The starting design is an antibody Fv modelled against large ribosomal subunit protein uL22 from Alphaproteobacteria. All structures and binding changes here are a model's predictions, not observations.

Target: METKTAQAILKSIRVSPRKLDLLAAKIRGMKVDKAIAYLTFSPKRSAKDVKKNLLSAIANAENNHNMDIDRLYVREAFVGPGIKLKRFQARAKGKAGSIHKVFSHLSIKVSEKEV

Starting design: VH: QVQLVQSGAEVKKPGSSVKVSCKASGGIFENFYIGWVRQAPGQGLEWVGSVVPVNGDTNYARKFQGRVTITADKSSNIAYMELTSLRFEDTAVYYCARLNLNGFGDPERPLLFVVDVWGQGTTVTVSS VL: QSALTQPPSASGSPGQSVTISCTGTYNDRRYLRGVSWYQQHAGKVPKLMIFEDSKRPSGVPDRFSGSKSGNTASLTVSGLQAEDEADYYCSSWKLSQLTHVFGGGTKLTVL

Here is the predicted structure of the unmutated complex.
Amino acid sequence: METKTAQAILKSIRVSPRKLDLLAAKIRGMKVDKAIAYLTFSPKRSAKDVKKNLLSAIANAENNHNMDIDRLYVREAFVGPGIKLKRFQARAKGKAGSIHKVFSHLSIKVSEKEV
Amino acid sequence: QVQLVQSGAEVKKPGSSVKVSCKASGGIFENFYIGWVRQAPGQGLEWVGSVVPVNGDTNYARKFQGRVTITADKSSNIAYMELTSLRFEDTAVYYCARLNLNGFGDPERPLLFVVDVWGQGTTVTVSS
Amino acid sequence: QSALTQPPSASGSPGQSVTISCTGTYNDRRYLRGVSWYQQHAGKVPKLMIFEDSKRPSGVPDRFSGSKSGNTASLTVSGLQAEDEADYYCSSWKLSQLTHVFGGGTKLTVL
């Protein structure tokens, strides 16, 4: 028997992969209702993006019509590096400095837990 | 004990806007959803939308998308609902409501949204 | 039209039992999650009677009971009393959209 999964990917989240993975690790393995509650009340800025991605995965699971939302858990929460934007910024005394903007992407898969 | 106290009745003309306030007294406002439910005369309850006061995140019912703005000021424990481009059909009692995430923090219980506190209601009348 | 269907009215005589149904409609799948029931007397704010399908808050008489089977929830009021005359609303919510829905309401008349 094959395990059904539903997935959503959110790209170009403006946060470092390390910071985003702290949230992803927190929700990994949680039932989806608990994960949504955790993300809803998190003060972290990127929690909104993680929540949006999780809700998309849940909606995909509903559209399959065979998944029991009460049994859904976060099977995977995988963070990958996105693009990096490097910019020069003029500084005092003619020095140039690098400024980096870091993006990440997040893949969430949800599955039904077997009893 | 938590009470939700709403601003007073309003009479408005079509095309104008209304902003209803909801102050939590006797309790902590943050860490809950604050929702808005309306009831037109002789009609049933209708969900308008919600805000999470801790971070300002909102969800609006599709019917109200583009006309409603729900905000919260957690420092004053006041939530607001503003409805614009008022129509005669918007005449209703508007309730604020606190939604408790029942089962939060208990890994063995399912998470359920429950309205546990209702405001007294604010009558908004739209007439020419 | 409401996403939750209730009969518009119900009635019973004192001492009888009355059951009010609440049937969910979801476009491609019918699903009720965490059903709550609210009682509203004329001119009053709604009062929570049942939550989590069948649980009663403190202070709600045990003659109010809730159940759910499949996509239909039921509120049963046994030992009907005159003060039970009110409007009753079921409510459910969708996890994927974090939205609440209410039924259209049932006016309960005590004969």

Residues are numbered sequentially along each chain, with HC and LC marking the binder's heavy and light chains. The HC loops gather around target Thr40 and Phe41 and reach Lys34 and Lys51. LC Arg33 pairs with target Asp33 and Asp70, while CDR-L3 lies against Ile36, Ile58 and Ile69.

Trial 1 puts tyrosine in place of HC Asp57 and HC Leu101, histidine in place of LC Arg29, and methionine in place of LC Arg33. As a result, predicted affinity is lost. The complex cannot be placed reliably, though giving up the salt bridges from HC Asp57 to target Lys51 and from LC Arg33 to the target aspartates is a plausible cost.

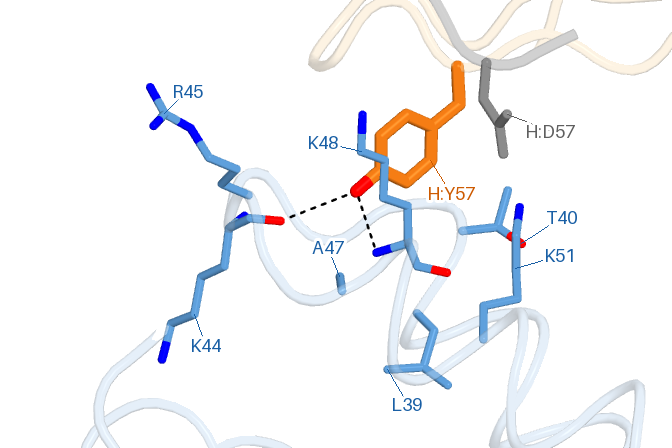
Tyrosine in place of HC Asp57 near target Lys48 and Lys51, with the old side chain gray, the new one orange and target residues blue. Only one of the repeated predictions is pictured each time, with dashes for its possible hydrogen bonds; only those that persist from model to model count as bonds in the text.

Trial 2 introduces lysine in place of HC Phe104, tyrosine in place of HC Leu111, and proline in place of LC Leu95, and computed affinity is conserved. The mutated HC residues let go of target Ala37 and Asp33. HC Leu112 picks up Asp33, and the proline rests on target Ile58 and Ile69, perhaps compensating.

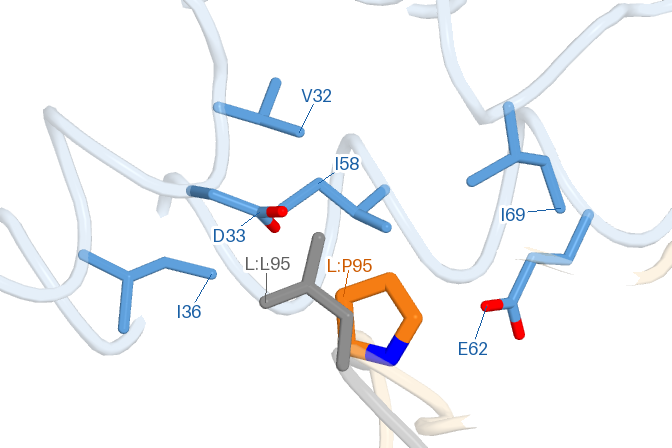
Proline in place of LC Leu95 near target Ile36, Ile58 and Ile69.

In trial 3, glutamate in place of HC Asp57 and LC Asp28, threonine in place of LC Tyr31, and lysine in place of LC Arg33 are together predicted to be neutral for binding. HC Glu57 still pairs with target Lys51, and LC Lys33 with Asp33 and Asp70. Preserving charge appears sufficient.

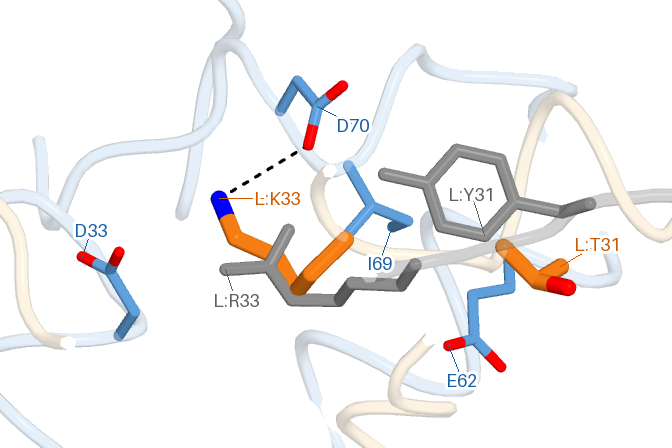
Lysine in place of LC Arg33 and threonine in place of LC Tyr31, near target Asp33, Ile69 and Asp70.

Trial 4 tries proline in place of HC Phe32, glutamine in place of HC Arg109, and threonine in place of LC Asp28. Modelled affinity is neither gained nor lost. Of these, only HC Arg109 has a firm contact beforehand, a backbone hydrogen bond to target Lys34 that seems dispensable.

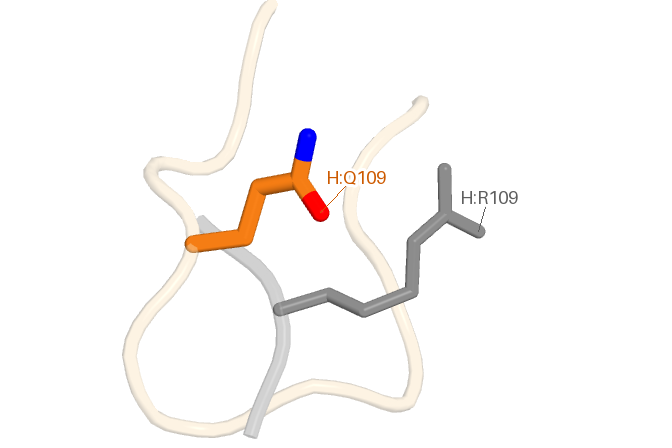
Glutamine in place of HC Arg109, with no target residue close enough to draw.

In trial 5, methionine in place of HC Leu101 gives a predicted affinity that is conserved. The flexible, similarly hydrophobic side chain still covers target Phe41 and also reaches Thr40. The running best remains the starting design.

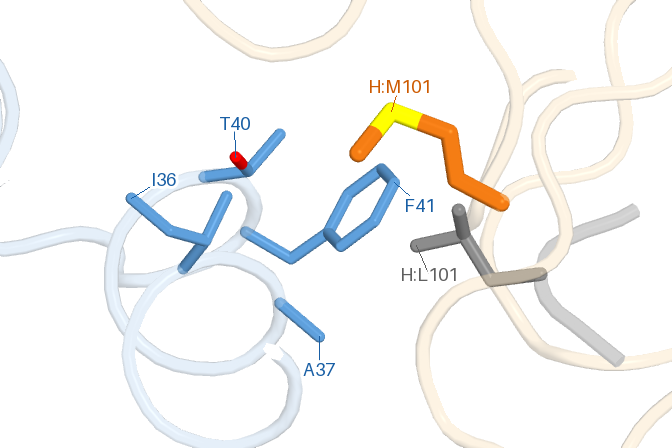
Methionine in place of HC Leu101 beside target Thr40 and Phe41.

In trial 6, glutamate in place of HC Arg109, serine in place of HC Leu111, and tyrosine in place of LC Arg33 are computed to be favorable for binding. The pose shifts. The mutated HC residues disengage, while HC Pro110 settles against target Lys34 and HC Leu112 against Asp33. The tyrosine trades salt bridges for a hydrogen bond to target Asp33 and packing across Asp33, Ile69 and Asp70. Credit cannot be divided among the mutations, and all enter the running best.

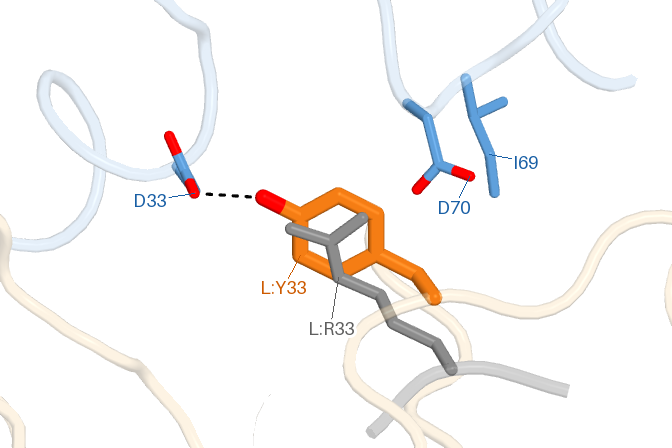
Tyrosine in place of LC Arg33 among target Asp33, Ile69 and Asp70.

Trial 7 puts leucine in place of HC Pro110, phenylalanine in place of LC Tyr26, and isoleucine in place of LC Arg29, and predicted affinity is lost. Packing on target Lys34 disappears, as do the arginine's contacts with Glu62 and Asn63, including a hydrogen bond that isoleucine's side chain cannot make. The phenylalanine's new contact with target Asp68 apparently does not repay this.

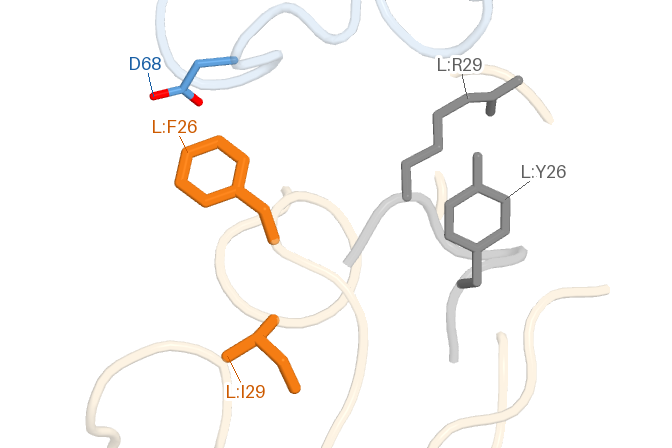
Isoleucine in place of LC Arg29 and phenylalanine in place of LC Tyr26 near target Asp68, with the old binder laid onto the new pose.

Trial 8 introduces leucine in place of HC Phe32, methionine in place of HC Leu112 and LC Lys94, and glutamate in place of LC Tyr33. Modelled affinity is severely compromised, and no dependable pose emerges. Repulsion is one suspect, since the glutamate would face target Asp33 and Asp70.

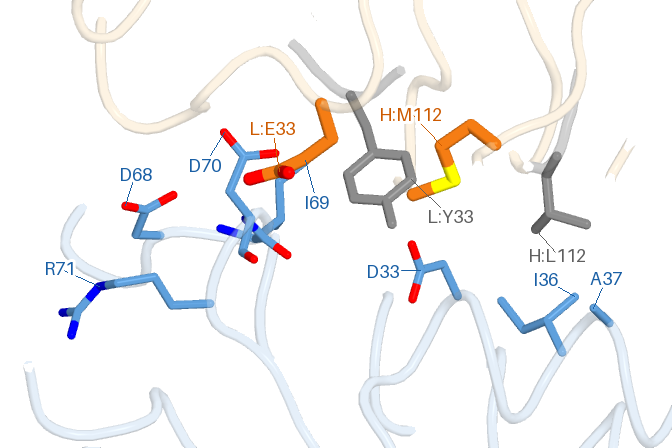
Glutamate in place of LC Tyr33 and methionine in place of HC Leu112, laid onto the earlier pose near target Asp33, Ile36 and Asp70.

In trial 9, lysine in place of LC Tyr33 is predicted to be neutral for binding. It restores salt bridges to target Asp33 and Asp70 while lying against Ile69. Charge pairing seems to serve as well as the tyrosine's hydrogen bond and packing, so the ring alone may not explain trial 6.

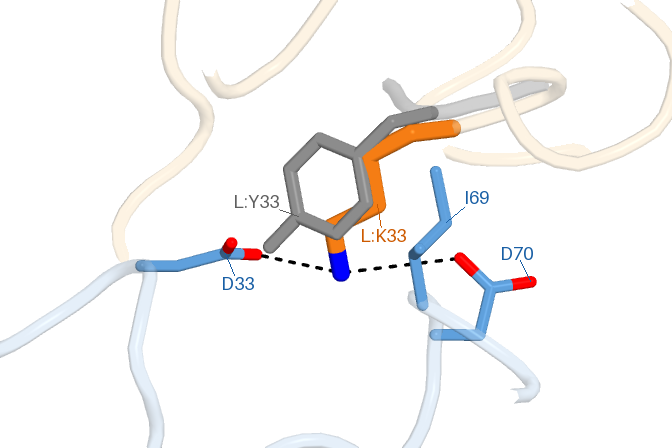
Lysine in place of LC Tyr33 among target Asp33, Ile69 and Asp70.

Trial 10 puts tryptophan in place of HC Leu112, isoleucine in place of LC Leu32, valine in place of LC Tyr33, and arginine in place of LC Ser96. As a result, much computed affinity is lost. With the pose uncertain, explanations are tentative. Valine cannot hydrogen-bond to target Asp33 through its side chain, and arginine may crowd the spot where serine fits against target Ala59 and bonds to Glu62.

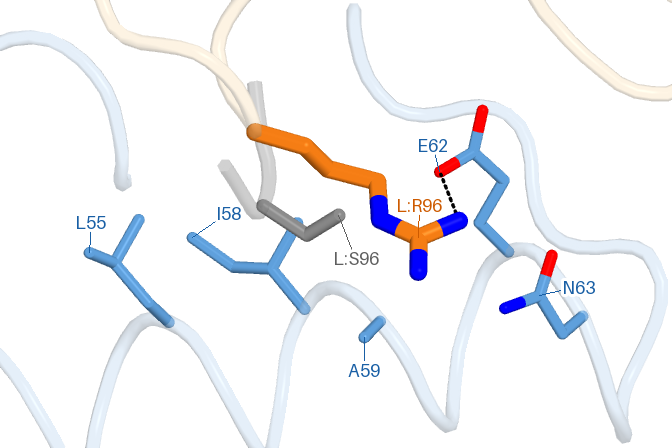
Arginine in place of LC Ser96 near target Ile58, Ala59 and Glu62.

In trial 11, tyrosine in place of LC Leu32 gives a predicted affinity that is compromised. Either residue only grazes target Asp70. Elsewhere, HC Phe113 replaces HC Leu112 against target Asp33, but the contacts offer no clear explanation.

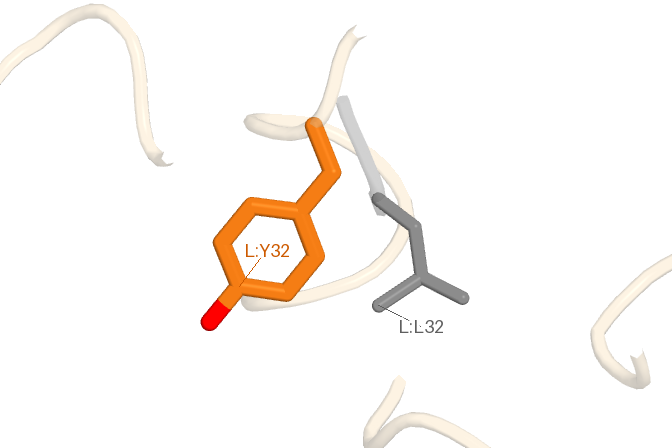
Tyrosine in place of LC Leu32, with no target residue close enough to draw.

In trial 12, asparagine in place of HC Val52 is modelled as strongly unfavorable for binding. Valine packs against target Thr40 and Phe41, whereas the variant has no trustworthy pose. A polar amide probably suits this largely nonpolar patch poorly.

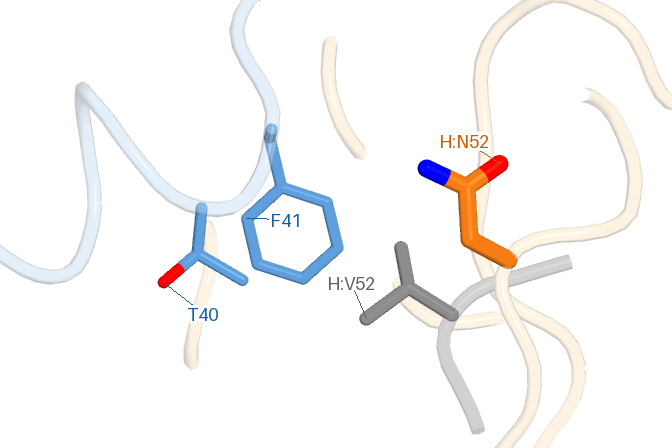
Asparagine in place of HC Val52 beside target Thr40 and Phe41.

Trial 13 puts histidine in place of LC Tyr33, and predicted affinity is gained. The smaller ring keeps the packing on target Asp33 and Ile69 and now hydrogen-bonds to Asp70 as well as Asp33. Its nitrogens seem well placed to bridge these acids. This becomes the running best.

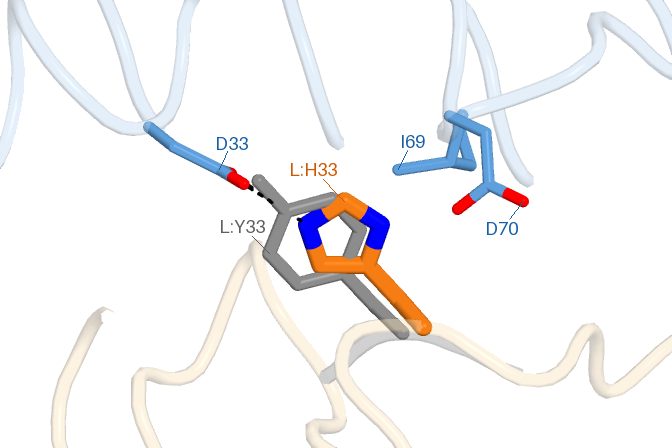
Histidine in place of LC Tyr33 among target Asp33, Ile69 and Asp70.

In trial 14, threonine in place of HC Val52 gives a computed affinity that is conserved, so valine stays. Packing on target Thr40 and Phe41 survives. Threonine shares valine's branched shape and asparagine does not, suggesting that shape matters more here than strict hydrophobicity.

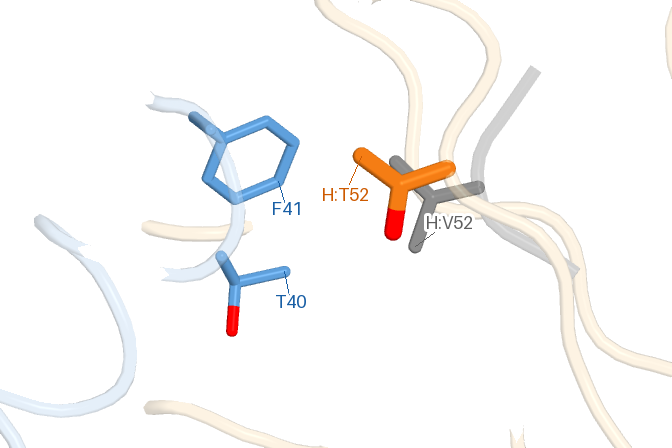
Threonine in place of HC Val52 beside target Thr40 and Phe41.

In trial 15, threonine in place of HC Val52, serine in place of HC Pro53, proline in place of HC Glu109, and threonine in place of LC Gln97 are predicted to be favorable for binding. Only HC Thr52 holds a steady contact, with target Thr40, and that mutation alone makes little difference. HC Asn31 and Val54 gain packing on target Phe41, and HC Tyr33 on Thr40, while HC Leu101 leaves Phe41 and HC Asn55 loses its hydrogen bond to Thr40. The benefit may come from reshaped loops. All four mutations enter the running best.

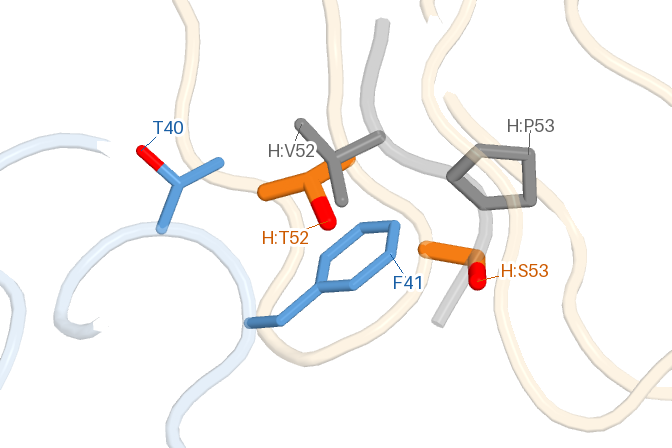
Threonine in place of HC Val52 and serine in place of HC Pro53, near target Thr40 and Phe41.

Trial 16 puts asparagine in place of LC Arg29, tyrosine in place of LC His33, and valine in place of LC Leu95. Modelled affinity is lost by a wide margin. Tyrosine forfeits the hydrogen bond to target Asp70, consistent with trial 13, and the shorter valine no longer reaches Ile36. Both may contribute.

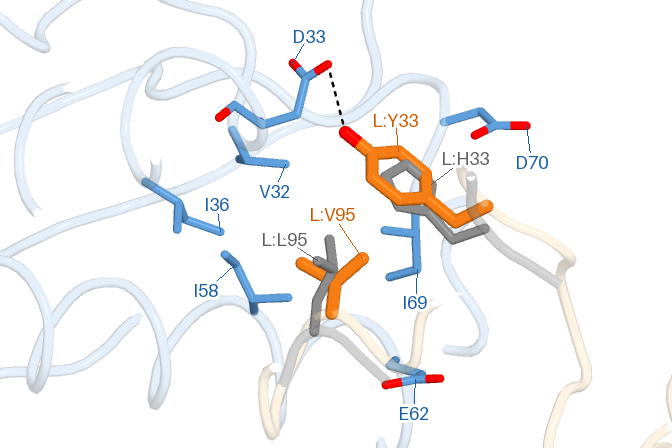
Valine in place of LC Leu95 and tyrosine in place of LC His33, near target Asp33, Ile36, Ile69 and Asp70.

Trial 17 introduces lysine in place of HC Asn55, proline in place of HC Leu101, and methionine in place of LC Leu95, and predicted affinity is severely compromised. The lysine bonds to the backbone of target Ser42 and the proline meets Phe41, but the methionine gives up Ile36 for Asp33. HC Val54 also leaves target Phe41, and HC Asp57 switches its salt bridge from Lys51 to Lys48. The new contacts apparently fail to replace the old.

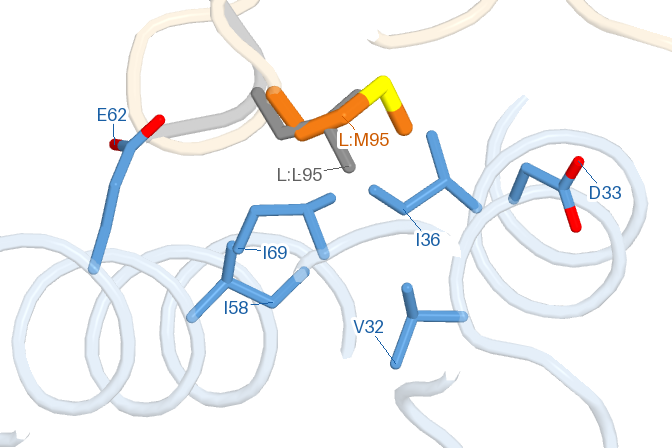
Methionine in place of LC Leu95 near target Asp33, Ile36, Ile58 and Ile69.

The overall best is the design from trial 15, with a confidently modelled interface and predicted binding far better than at the start. It carries HC Thr52, Ser53, Pro109 and Ser111, and LC His33 and Thr97.

Final design: VH: QVQLVQSGAEVKKPGSSVKVSCKASGGIFENFYIGWVRQAPGQGLEWVGSVTSVNGDTNYARKFQGRVTITADKSSNIAYMELTSLRFEDTAVYYCARLNLNGFGDPEPPSLFVVDVWGQGTTVTVSS VL: QSALTQPPSASGSPGQSVTISCTGTYNDRRYLHGVSWYQQHAGKVPKLMIFEDSKRPSGVPDRFSGSKSGNTASLTVSGLQAEDEADYYCSSWKLSTLTHVFGGGTKLTVL

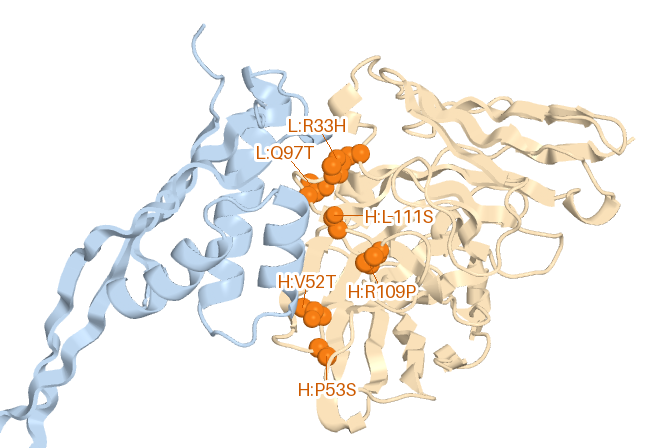
The final complex, with the target pale blue, the binder pale orange and side chains that differ from the start as orange spheres.

The predictions favor a hydrogen-bond donor at LC position 33, facing target Asp33 and Asp70. Histidine does best, with tyrosine and lysine behind it. Target Thr40 and Phe41 suit a compact, branched valine or threonine at HC position 52, surrounded by HC Tyr33, Val54 and Phe113. The favored design also covers target Ile36 with leucines at HC position 112 and LC positions 95 and 98, pairs an acid at HC position 57 with target Lys51, and keeps the small LC Ser96 bonded to target Glu62.

The clearest predicted liabilities are asparagine at HC position 52 and tyrosine at LC position 32. Acidic or nonpolar residues at LC position 33 and bulk at LC position 96 also look worth avoiding, although that evidence comes only from combined mutations.